# Sequence Changes and Predicted Binding in a Minibinder against a Cupin Domain-Containing Protein

The target is a cupin domain-containing protein from unclassified Streptomyces.

Target sequence: MAGLVRKSFDAPEEVRRASGDMGRLDFVESESGTAVRATLEPGWQWSKHVKPYMDTDSCEVPHLGYVITGTLRIHMDDGEEQDFTPGDLLSVPPGHDAWVVGESPCVFIDWYGCTEQAKR

Starting design of the binder: LKEFAKLLRKGGQKNRKKARKILEEMLKELDPDEDANEIKAINKGIKLLDDPDASKADLYYFFQTFLIFFN

Predicted structure:
């Protein structure tokens, strides 16, 4: 068992920003993998801001996360759609689009980098 | 970046080796004193590309969280 470790997303080991200030990713590392706090601005959408760099019709990454503030709408390829609000667990299969709803940023934690899939 | 994404979608050992070479070329343009975090992130990507157990989802996650945000 690893030792007791405390890290803060307010003092991240790495910060990334999307062009146009639409998003910020704060990275912290642990023995369990990489965790990310994402801050996405109003108007952010995967199919607008990420898809142009990808060669896929939708996001193929599964996510396990938790919404801190704001609202993220997720639209699955099969048409299912849900809004995720503060306090919600996000468990998102591959094949989706996502966007910030409303005029406030959406802040959420993404643990994909700590899941069994990422560790393989 | 567009060629990298196409190689990830096509998959397989041959295309992963080509994707790996793209990351190696990116490393040549980085300064260890100024780009330490970028170098660290790219080396994580190379390790993933070398891992036969890494899935496409692992590689897409690396691409859209680390590589896309360089610049």
């Amino acid at each position: 068992m690893a030792g007791l470790v405390r890290k803060s997303f307010d003092a991240p080991e790495e910060v990334r920003r999307a062009s146009g200030d639409m998003g910020r990713l704060d990275f912290v590392e642990s023995e369990s993998g990489t965790a990310v706090r994402a801050t996405l601005e109003p108007g952010w959408q995967w199919s607008k801001h990420v898809k142009p760099y990808m060669d896929t019709d939708s996001c193929e990454v599964p996510h396990l996360g938790y919404v801190i503030t704001g609202t993220l709408r997720i639209h699955m390829d099969d048409g299912e759609e849900q809004d995720f609000t503060p306090g919600d667990l996000l468990s998102v299969p591959p094949g989706h689009d996502a966007w910030v709803v409303g005029e406030s940023p959406c802040v959420f934690i993404d643990w994909y980098g700590c899941t069994e899939q990422a560790k393989r | 970046l567009k060629e990298f994404a196409k190689l990830l979608r096509k998959g397989g050992q041959k295309n992963r080796k080509k994707a790996r070479k793209i990351l190696e070329e990116m490393l040549k343009e980085l300064d260890p004193d100024e780009d330490a975090n970028e170098i660290k992130a790219i080396n994580k990507g190379i390790k993933l590309l070398d891992d036969p157990d890494a899935s496409k989802a692992d590689l897409y996650y690396f691409f859209q969280t680390f590589l896309i945000f360089f610049n």

Every structure and every effect described here is computed by a model, and none has been measured in an experiment.

## 1. Tyr60Thr/Phe70Gln/Asn71Gln

This variant makes three swaps near the binder's C-terminus, and against the starting design, the first running best, it is computed to be strongly unfavorable. In helix 4, Tyr60 lies against target Met54, Thr56 and Glu60, and Phe70 against target Arg16. Asn71, in the end loop, has no lasting contact. The model finds no reliable placement for the variant, so its new contacts cannot be read. Losing two aromatic rings at once probably contributes, but the swaps are not separated.

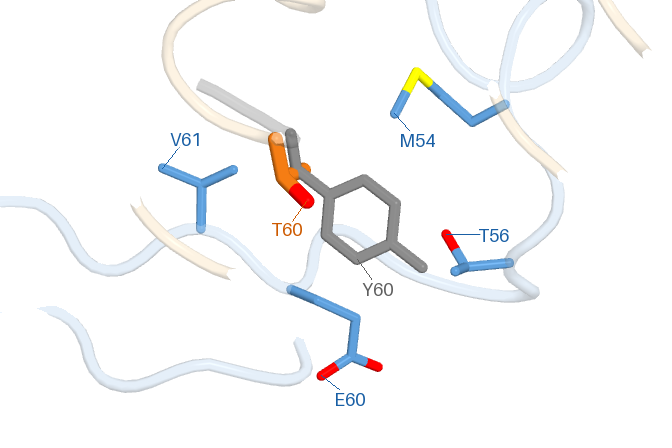
Close-up of Tyr60Thr with target residues Met54, Thr56, Glu60 and Val61 (old side chain gray, new one orange, target blue). Dashes in these pictures mark polar contacts in a single prediction; some don't hold up in repeat predictions, and the text doesn't count them.

## 2. Leu67Val/Ile68Phe/Asn71Gln

This variant changes two residues of helix 4 and the final loop residue, and is expected to enhance affinity. Ile68 touches target Tyr53; Phe68 instead reaches target Arg16, Gly23, Arg24, Leu25 and Leu40. Val67 now meets Tyr53, where Leu67 has no steady partner. Gln71 hydrogen-bonds through its side chain to the backbone of target His49, and backbone to backbone with target Gly20. The larger, aromatic Phe68 plausibly covers more nonpolar surface, though the three swaps share the credit. All three are carried forward.

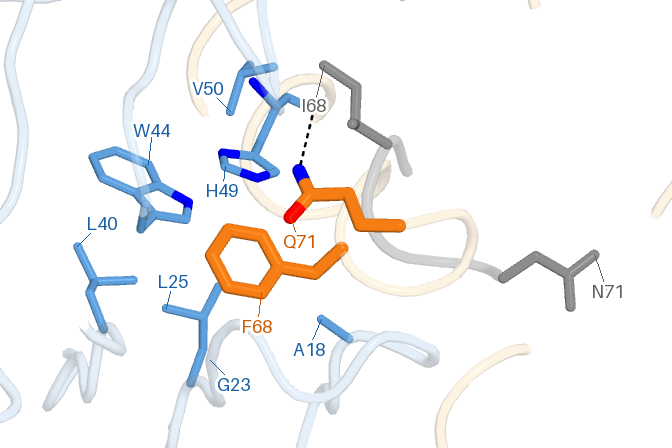
Close-up of Ile68Phe and Asn71Gln, the old binder laid onto the new pose, with target residues including Gly23, Leu25, Leu40 and His49.

## 3. Lys6Ala/Lys40Asn/Phe68Val

Swaps in helices 1, 3 and 4 make up this variant, which is expected to reduce affinity greatly. In the running best, Lys6 only grazes target Asp55, while Lys40 sits by target Glu14 and hydrogen-bonds through its side chain to the backbone of target Glu13. Phe68 fills the site by Leu25 and Leu40. No dependable pose emerges for the variant. Valine is smaller than phenylalanine and has no ring, so it probably fills that site less well, but either lysine swap may also matter.

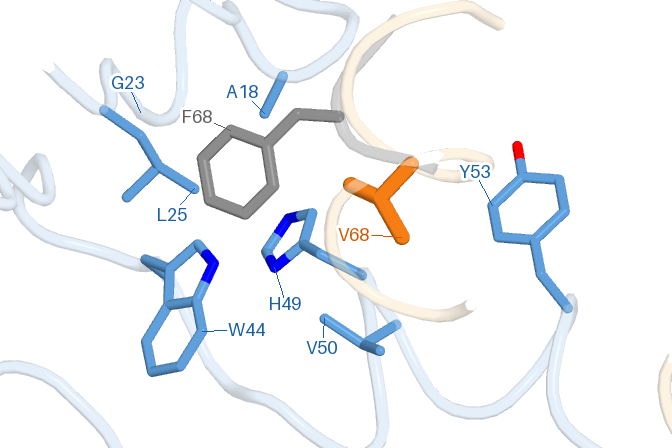
Close-up of Phe68Val with target residues including Gly23, Leu25, Trp44 and Tyr53.

## 4. Arg9Lys/Tyr61Met/Val67Trp

This variant, with one swap in helix 1 and two in helix 4, is computed to be strongly unfavorable. Arg9 forms a salt bridge with target Asp55, Tyr61 rests among target Val61, His63, Asp110 and Tyr112, and Val67 meets target Tyr53. The model cannot settle on a placement once all three change. Lysine keeps the positive charge at 9, so the much bulkier tryptophan at 67 may be a likelier source of trouble; the variant does not prove it.

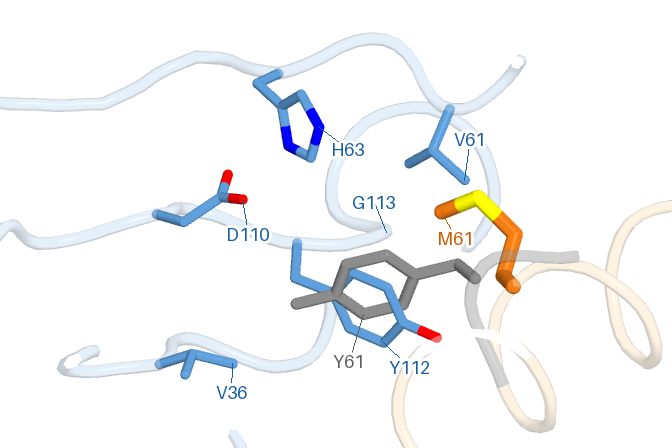
Close-up of Tyr61Met with target residues including Val61, His63, Asp110 and Tyr112.

## 5. Asn37Glu/Phe68Ile

Pairing a helix 3 swap with one in helix 4, this variant is expected to reduce affinity by a large margin. Asn37 lies on target Val15 and hydrogen-bonds through its side chain to that residue's backbone; Glu37 makes only slight contact with Glu14 and Val15. Phe68 touches five target residues, whereas Ile68 keeps only Leu25. The loss of the aromatic ring fits the shrunken contact at 68, but the new negative charge beside target Glu14 could also contribute.

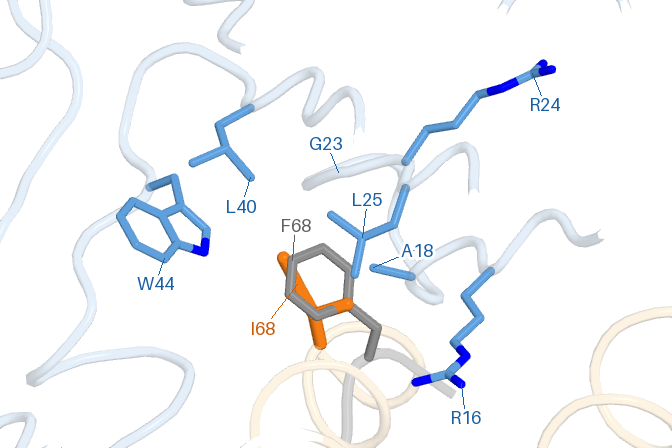
Close-up of Phe68Ile with target residues including Arg16, Arg24, Leu25 and Leu40.

## 6. Val67Thr/Phe68Glu/Phe70Leu

All three swaps fall in helix 4, and the variant is computed to be strongly unfavorable. Before the change, Val67 and Phe70 both lie on target Tyr53, Phe70 also hydrogen-bonds to it through its backbone, and Phe68 occupies the Leu25 and Leu40 site. Afterwards the binder has no trustworthy position. A charged glutamate is probably a poor match for those two leucines, although the swaps at 67 and 70 are not ruled out.

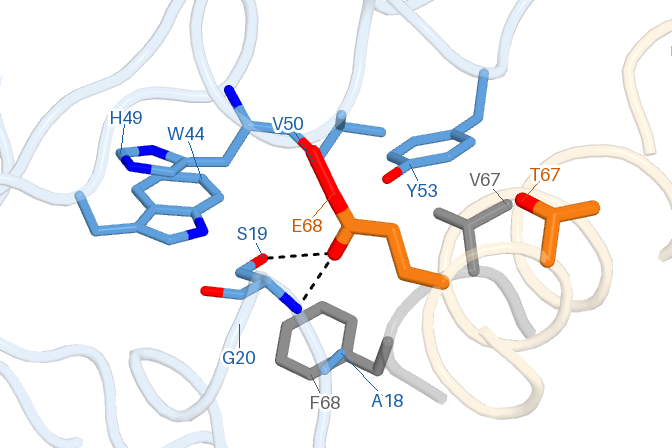
Close-up of Phe68Glu and Val67Thr with target residues including Ala18, Trp44, His49 and Tyr53.

## 7. Phe68Arg/Phe69Trp/Phe70Asn

Here three neighboring phenylalanines in helix 4 change together, and the variant is expected to reduce affinity sharply. Arg68 leaves target Gly23, Arg24, Leu25 and Leu40 for Ala18 and Ser19. Trp69 still covers target Arg16 and adds Arg17, while Asn70 loses the contact with Tyr53 that Phe70 has. The likeliest reason is that charged and polar groups replace nonpolar rings at 68 and 70; the effect cannot be divided between them.

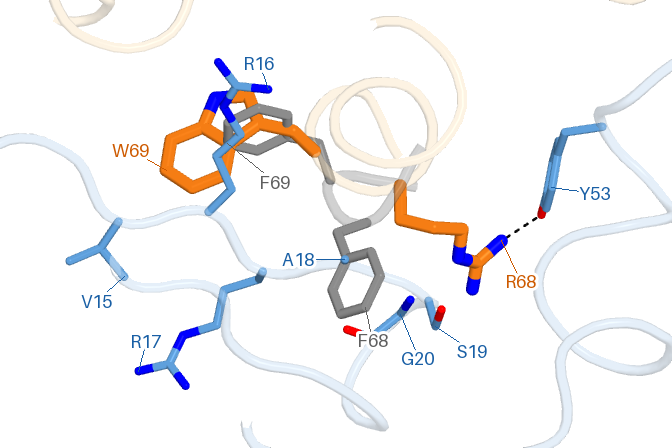
Close-up of Phe68Arg and Phe69Trp with target residues including Arg16, Arg17, Ala18 and Tyr53.

## 8. Tyr60Leu/Gln71Ser

This variant swaps one helix 4 residue and the last loop residue, and is computed to be strongly unfavorable. Tyr60 spans target Met54, Thr56 and Glu60; Leu60 manages only a faint contact with Val61. Ser71 stays against target His49 but loses both hydrogen bonds of Gln71, to Gly20 and to the His49 backbone. Serine's shorter side chain may not reach as far. Binder Asp58 also loses its hydrogen bonds to target Tyr112, so the damage spreads beyond the swapped positions.

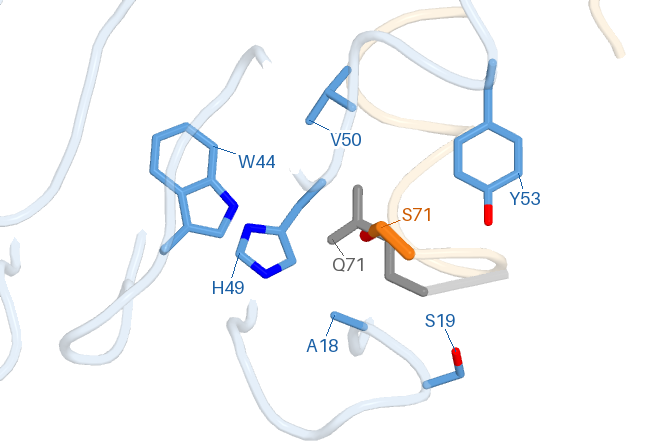
Close-up of Gln71Ser with target residues including Ala18, Trp44, His49 and Tyr53.

## 9. Asp58Asn/Tyr61Met/Gln71Met

With two swaps in helix 4 and one in the end loop, this variant is expected to reduce affinity greatly. Asp58 hydrogen-bonds to target Tyr112 and forms a salt bridge with target Arg120, despite sitting near the like-charged Glu116. Asn58 keeps little more than a brush with Glu116. Met61 retains Val61 and Tyr112, and Met71 gains Ala18 and Trp44 but loses the hydrogen bonds of Gln71. Asparagine has no charge to pair with Arg120, a probable but not isolated cause.

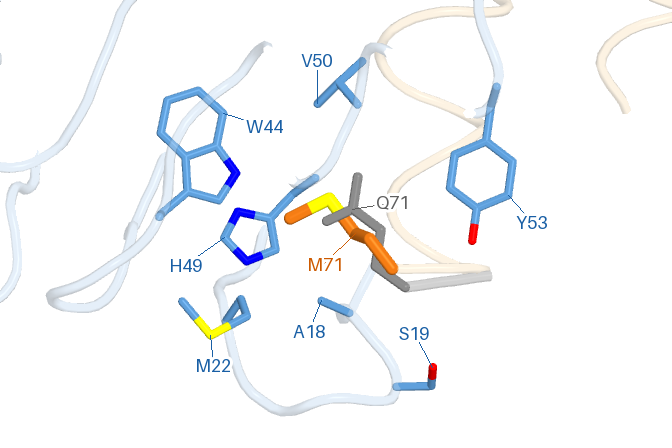
Close-up of Gln71Met with target residues including Ala18, Met22, Trp44 and His49.

## 10. Asp58Phe/Phe66Tyr

Both swaps lie in helix 4, and the variant is computed to be strongly unfavorable. Asp58 is the residue bound to target Tyr112 and Arg120, whereas Phe66 has only marginal contact with target Arg16. The model offers no firm pose for the pair. Phenylalanine cannot replace the negative charge that faces Arg120, which probably outweighs the change at 66, though no variant tests either swap alone.

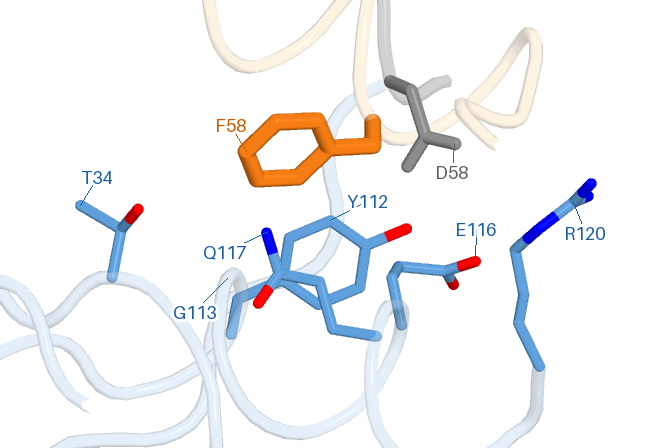
Close-up of Asp58Phe with target residues including Tyr112, Glu116 and Arg120.

## 11. Asp58Pro/Phe68Arg/Phe69Trp

This helix 4 variant is also expected to reduce affinity by a large margin. It removes the Asp58 partner of target Tyr112 and Arg120, replaces Phe68 at the Leu25 and Leu40 site, and changes Phe69, which lies on target Arg16. No credible placement remains to show what the new residues do. Proline, like asparagine and phenylalanine, lacks the charge for Arg120; this may contribute alongside the swap at 68.

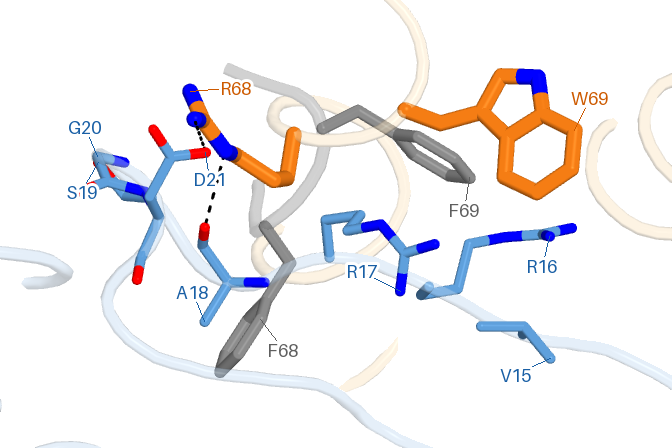
Close-up of Phe68Arg and Phe69Trp with target residues including Arg16, Arg17, Ala18 and Asp21.

## 12. Tyr60Asn/Phe68Tyr/Gln71Tyr

This variant combines two helix 4 swaps with one at the end loop, and is computed to be strongly unfavorable. Tyr68 stays near target Gly23, Leu25 and Leu40. Tyr71 even widens its contact, reaching Ala18, Met22 and Tyr53 and hydrogen-bonding to Trp44, but it loses the bond to the His49 backbone. Asn60 has only weak contact with Met54 and Val61. The missing ring at 60 is a plausible weakness, yet the contacts do not settle which swap costs most.

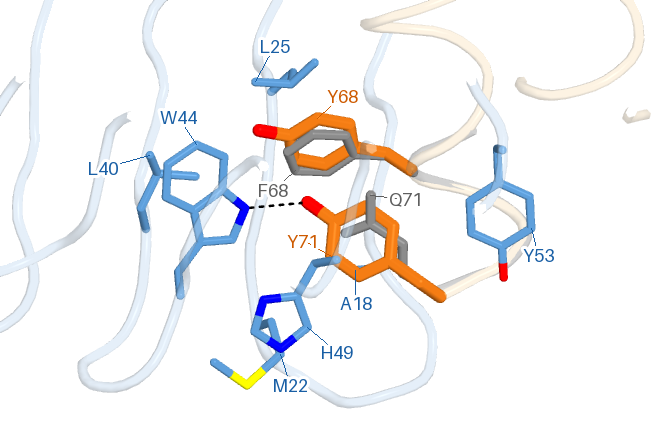
Close-up of Phe68Tyr and Gln71Tyr with target residues including Leu25, Leu40, Trp44 and His49.

## 13. Asp51Asn/Ala57Thr

This variant pairs a loop swap with one at the start of helix 4, and is expected to enhance affinity. Asp51 has a salt bridge with target Arg120, and Asn51 gives it up. Ala57 makes slight contact with target Val61, Pro62 and Tyr112, whereas Thr57 sits firmly against all three. The larger side chain probably explains that closer fit, but the gain belongs to the pair. Both swaps are carried forward.

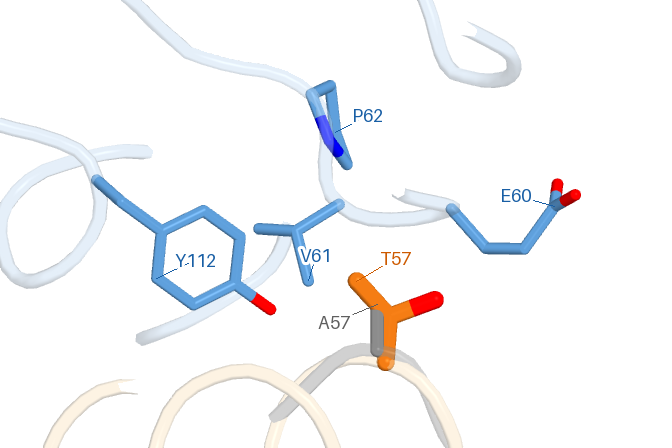
Close-up of Ala57Thr with target residues Glu60, Val61, Pro62 and Tyr112.

## 14. Lys40Tyr/Thr65Gly

Joining a helix 3 swap to one in helix 4, this variant is computed to be strongly unfavorable. Tyr40 remains against target Glu14 but loses the hydrogen bond that Lys40 makes to the Glu13 backbone. Thr65 hydrogen-bonds to target Arg16 and touches Leu25; Gly65 barely meets either. Glycine has no side chain to make these contacts, a likely part of the loss. Lys40's positive charge beside two glutamates disappears as well.

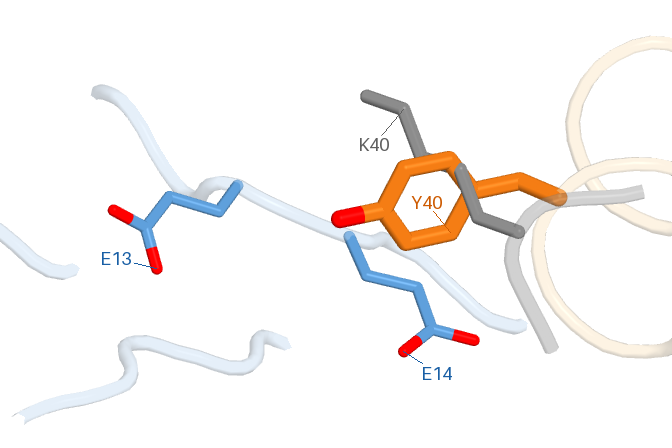
Close-up of Lys40Tyr with target residues Glu13 and Glu14.

## 15. Lys6Arg/Asn37Glu/Phe70Gln

This variant, with one swap in each of helices 1, 3 and 4, is expected to reduce affinity, though less drastically than the variant before it. Arg6 has a weaker hold on target Asp55 than Lys6. Glu37 keeps Val15 and gains a salt bridge with target Arg17, in exchange for the hydrogen bond to the Val15 backbone. Gln70 preserves both the contact and the backbone hydrogen bond with Tyr53. A polar side chain may suit that tyrosine less well than a ring, but the contacts leave the result largely unexplained.

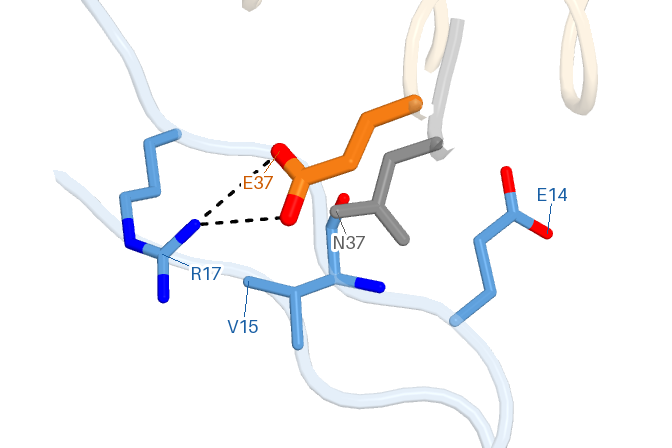
Close-up of Asn37Glu with target residues Glu14, Val15 and Arg17.

## 16. Lys44Arg/Gln71Asn

A helix 3 swap and an end-loop swap form this variant, which is computed to be strongly unfavorable. Arg44 keeps the salt bridges of Lys44 with target Glu14 and Glu29. Asn71 still touches His49 and hydrogen-bonds to its backbone, while its backbone partner shifts from Gly20 to Ser19. Small contacts of Thr57, Tyr60 and Tyr61 disappear elsewhere. These changes do not explain so large a loss.

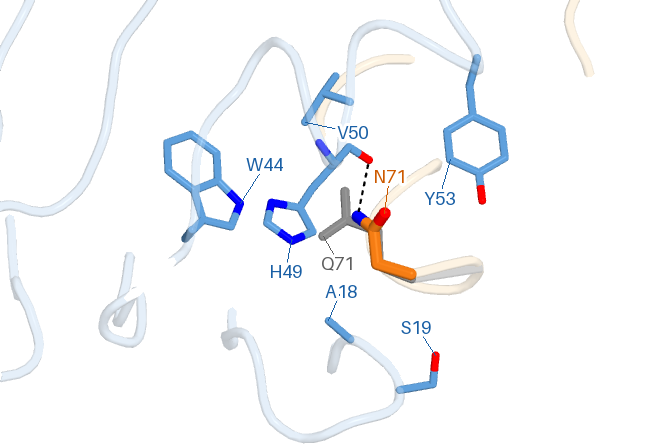
Close-up of Gln71Asn with target residues including Ala18, Ser19, Trp44 and His49.

## 17. Leu8Ile/Asn37Glu/Phe62Trp

This variant changes one residue in each of helices 1, 3 and 4, and is expected to enhance affinity. Residue 8 has no lasting target contact before or after, and residue 62 only skims target Arg16 in both forms. Glu37 stays against Val15 and trades its hydrogen bond there for a salt bridge with Arg17. That pairing of opposite charges is the clearest gain at a swapped position, but it cannot be credited alone. All three swaps are carried forward.

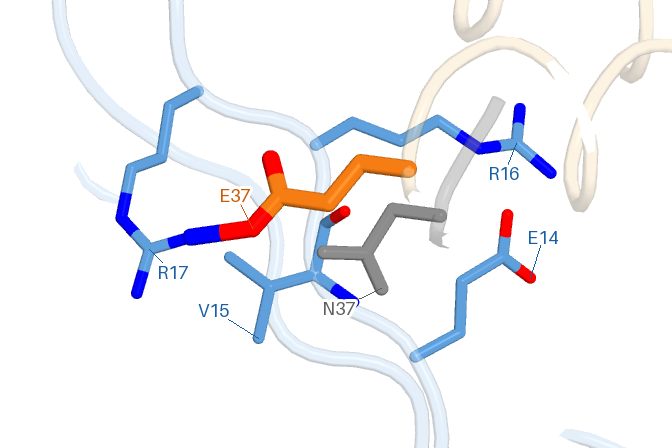
Close-up of Asn37Glu with target residues Glu14, Val15, Arg16 and Arg17.

## The final design

The last running best is the overall best, computed to be far more favorable than the starting design. It carries Leu8Ile, Asn37Glu, Asp51Asn, Ala57Thr, Phe62Trp, Leu67Val, Ile68Phe and Asn71Gln.

Final binder sequence: LKEFAKLIRKGGQKNRKKARKILEEMLKELDPDEDAEEIKAINKGIKLLDNPDASKTDLYYWFQTFVFFFQ

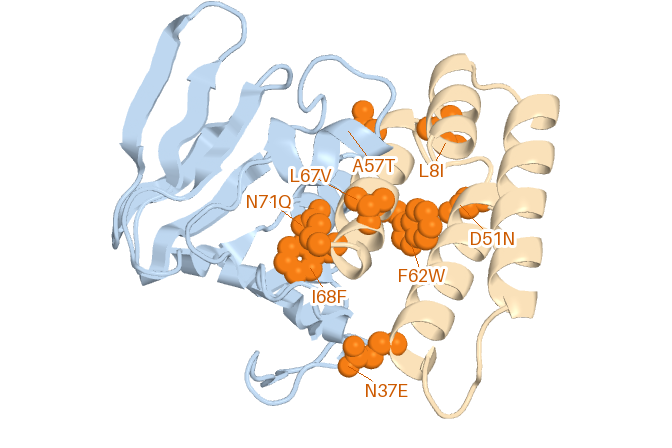
The whole final complex, target pale blue and binder pale orange, with the side chains that differ from the start as orange spheres.

## What this target wants from a binder

The predictions favor a binder whose helix 4 carries most of the interface. Position 68 favors phenylalanine against target Gly23, Arg24, Leu25 and Leu40: variants with valine, isoleucine, glutamate, arginine or tyrosine there all fare far worse, though always alongside other swaps. Tyrosines at 60 and 61 and phenylalanine at 70 are also best kept, with the same doubt. At 67, valine sits in the best design, while tryptophan and threonine appear only in losing variants.

Position 58 favors aspartate, which bonds to Tyr112 and pairs with Arg120; asparagine, phenylalanine and proline all accompany large losses. Threonine at 57 adds contact beside it. At 71, glutamine is favored for its bonds to Gly20 and the His49 backbone, although it also occurs in a losing variant, and greater contact from tyrosine or methionine does not rescue theirs.

Helices 1 and 3 supply charge: Arg9 for Asp55, Lys40 and Lys44 near the target's glutamates, and Glu37 for Arg17. Glu37 is the least certain of these, appearing in two losing variants as well as the best one. The predictions advise against polar or charged groups at 68 and against losing the negative charge at 58. Because no swap is tried alone, each lesson remains an inference.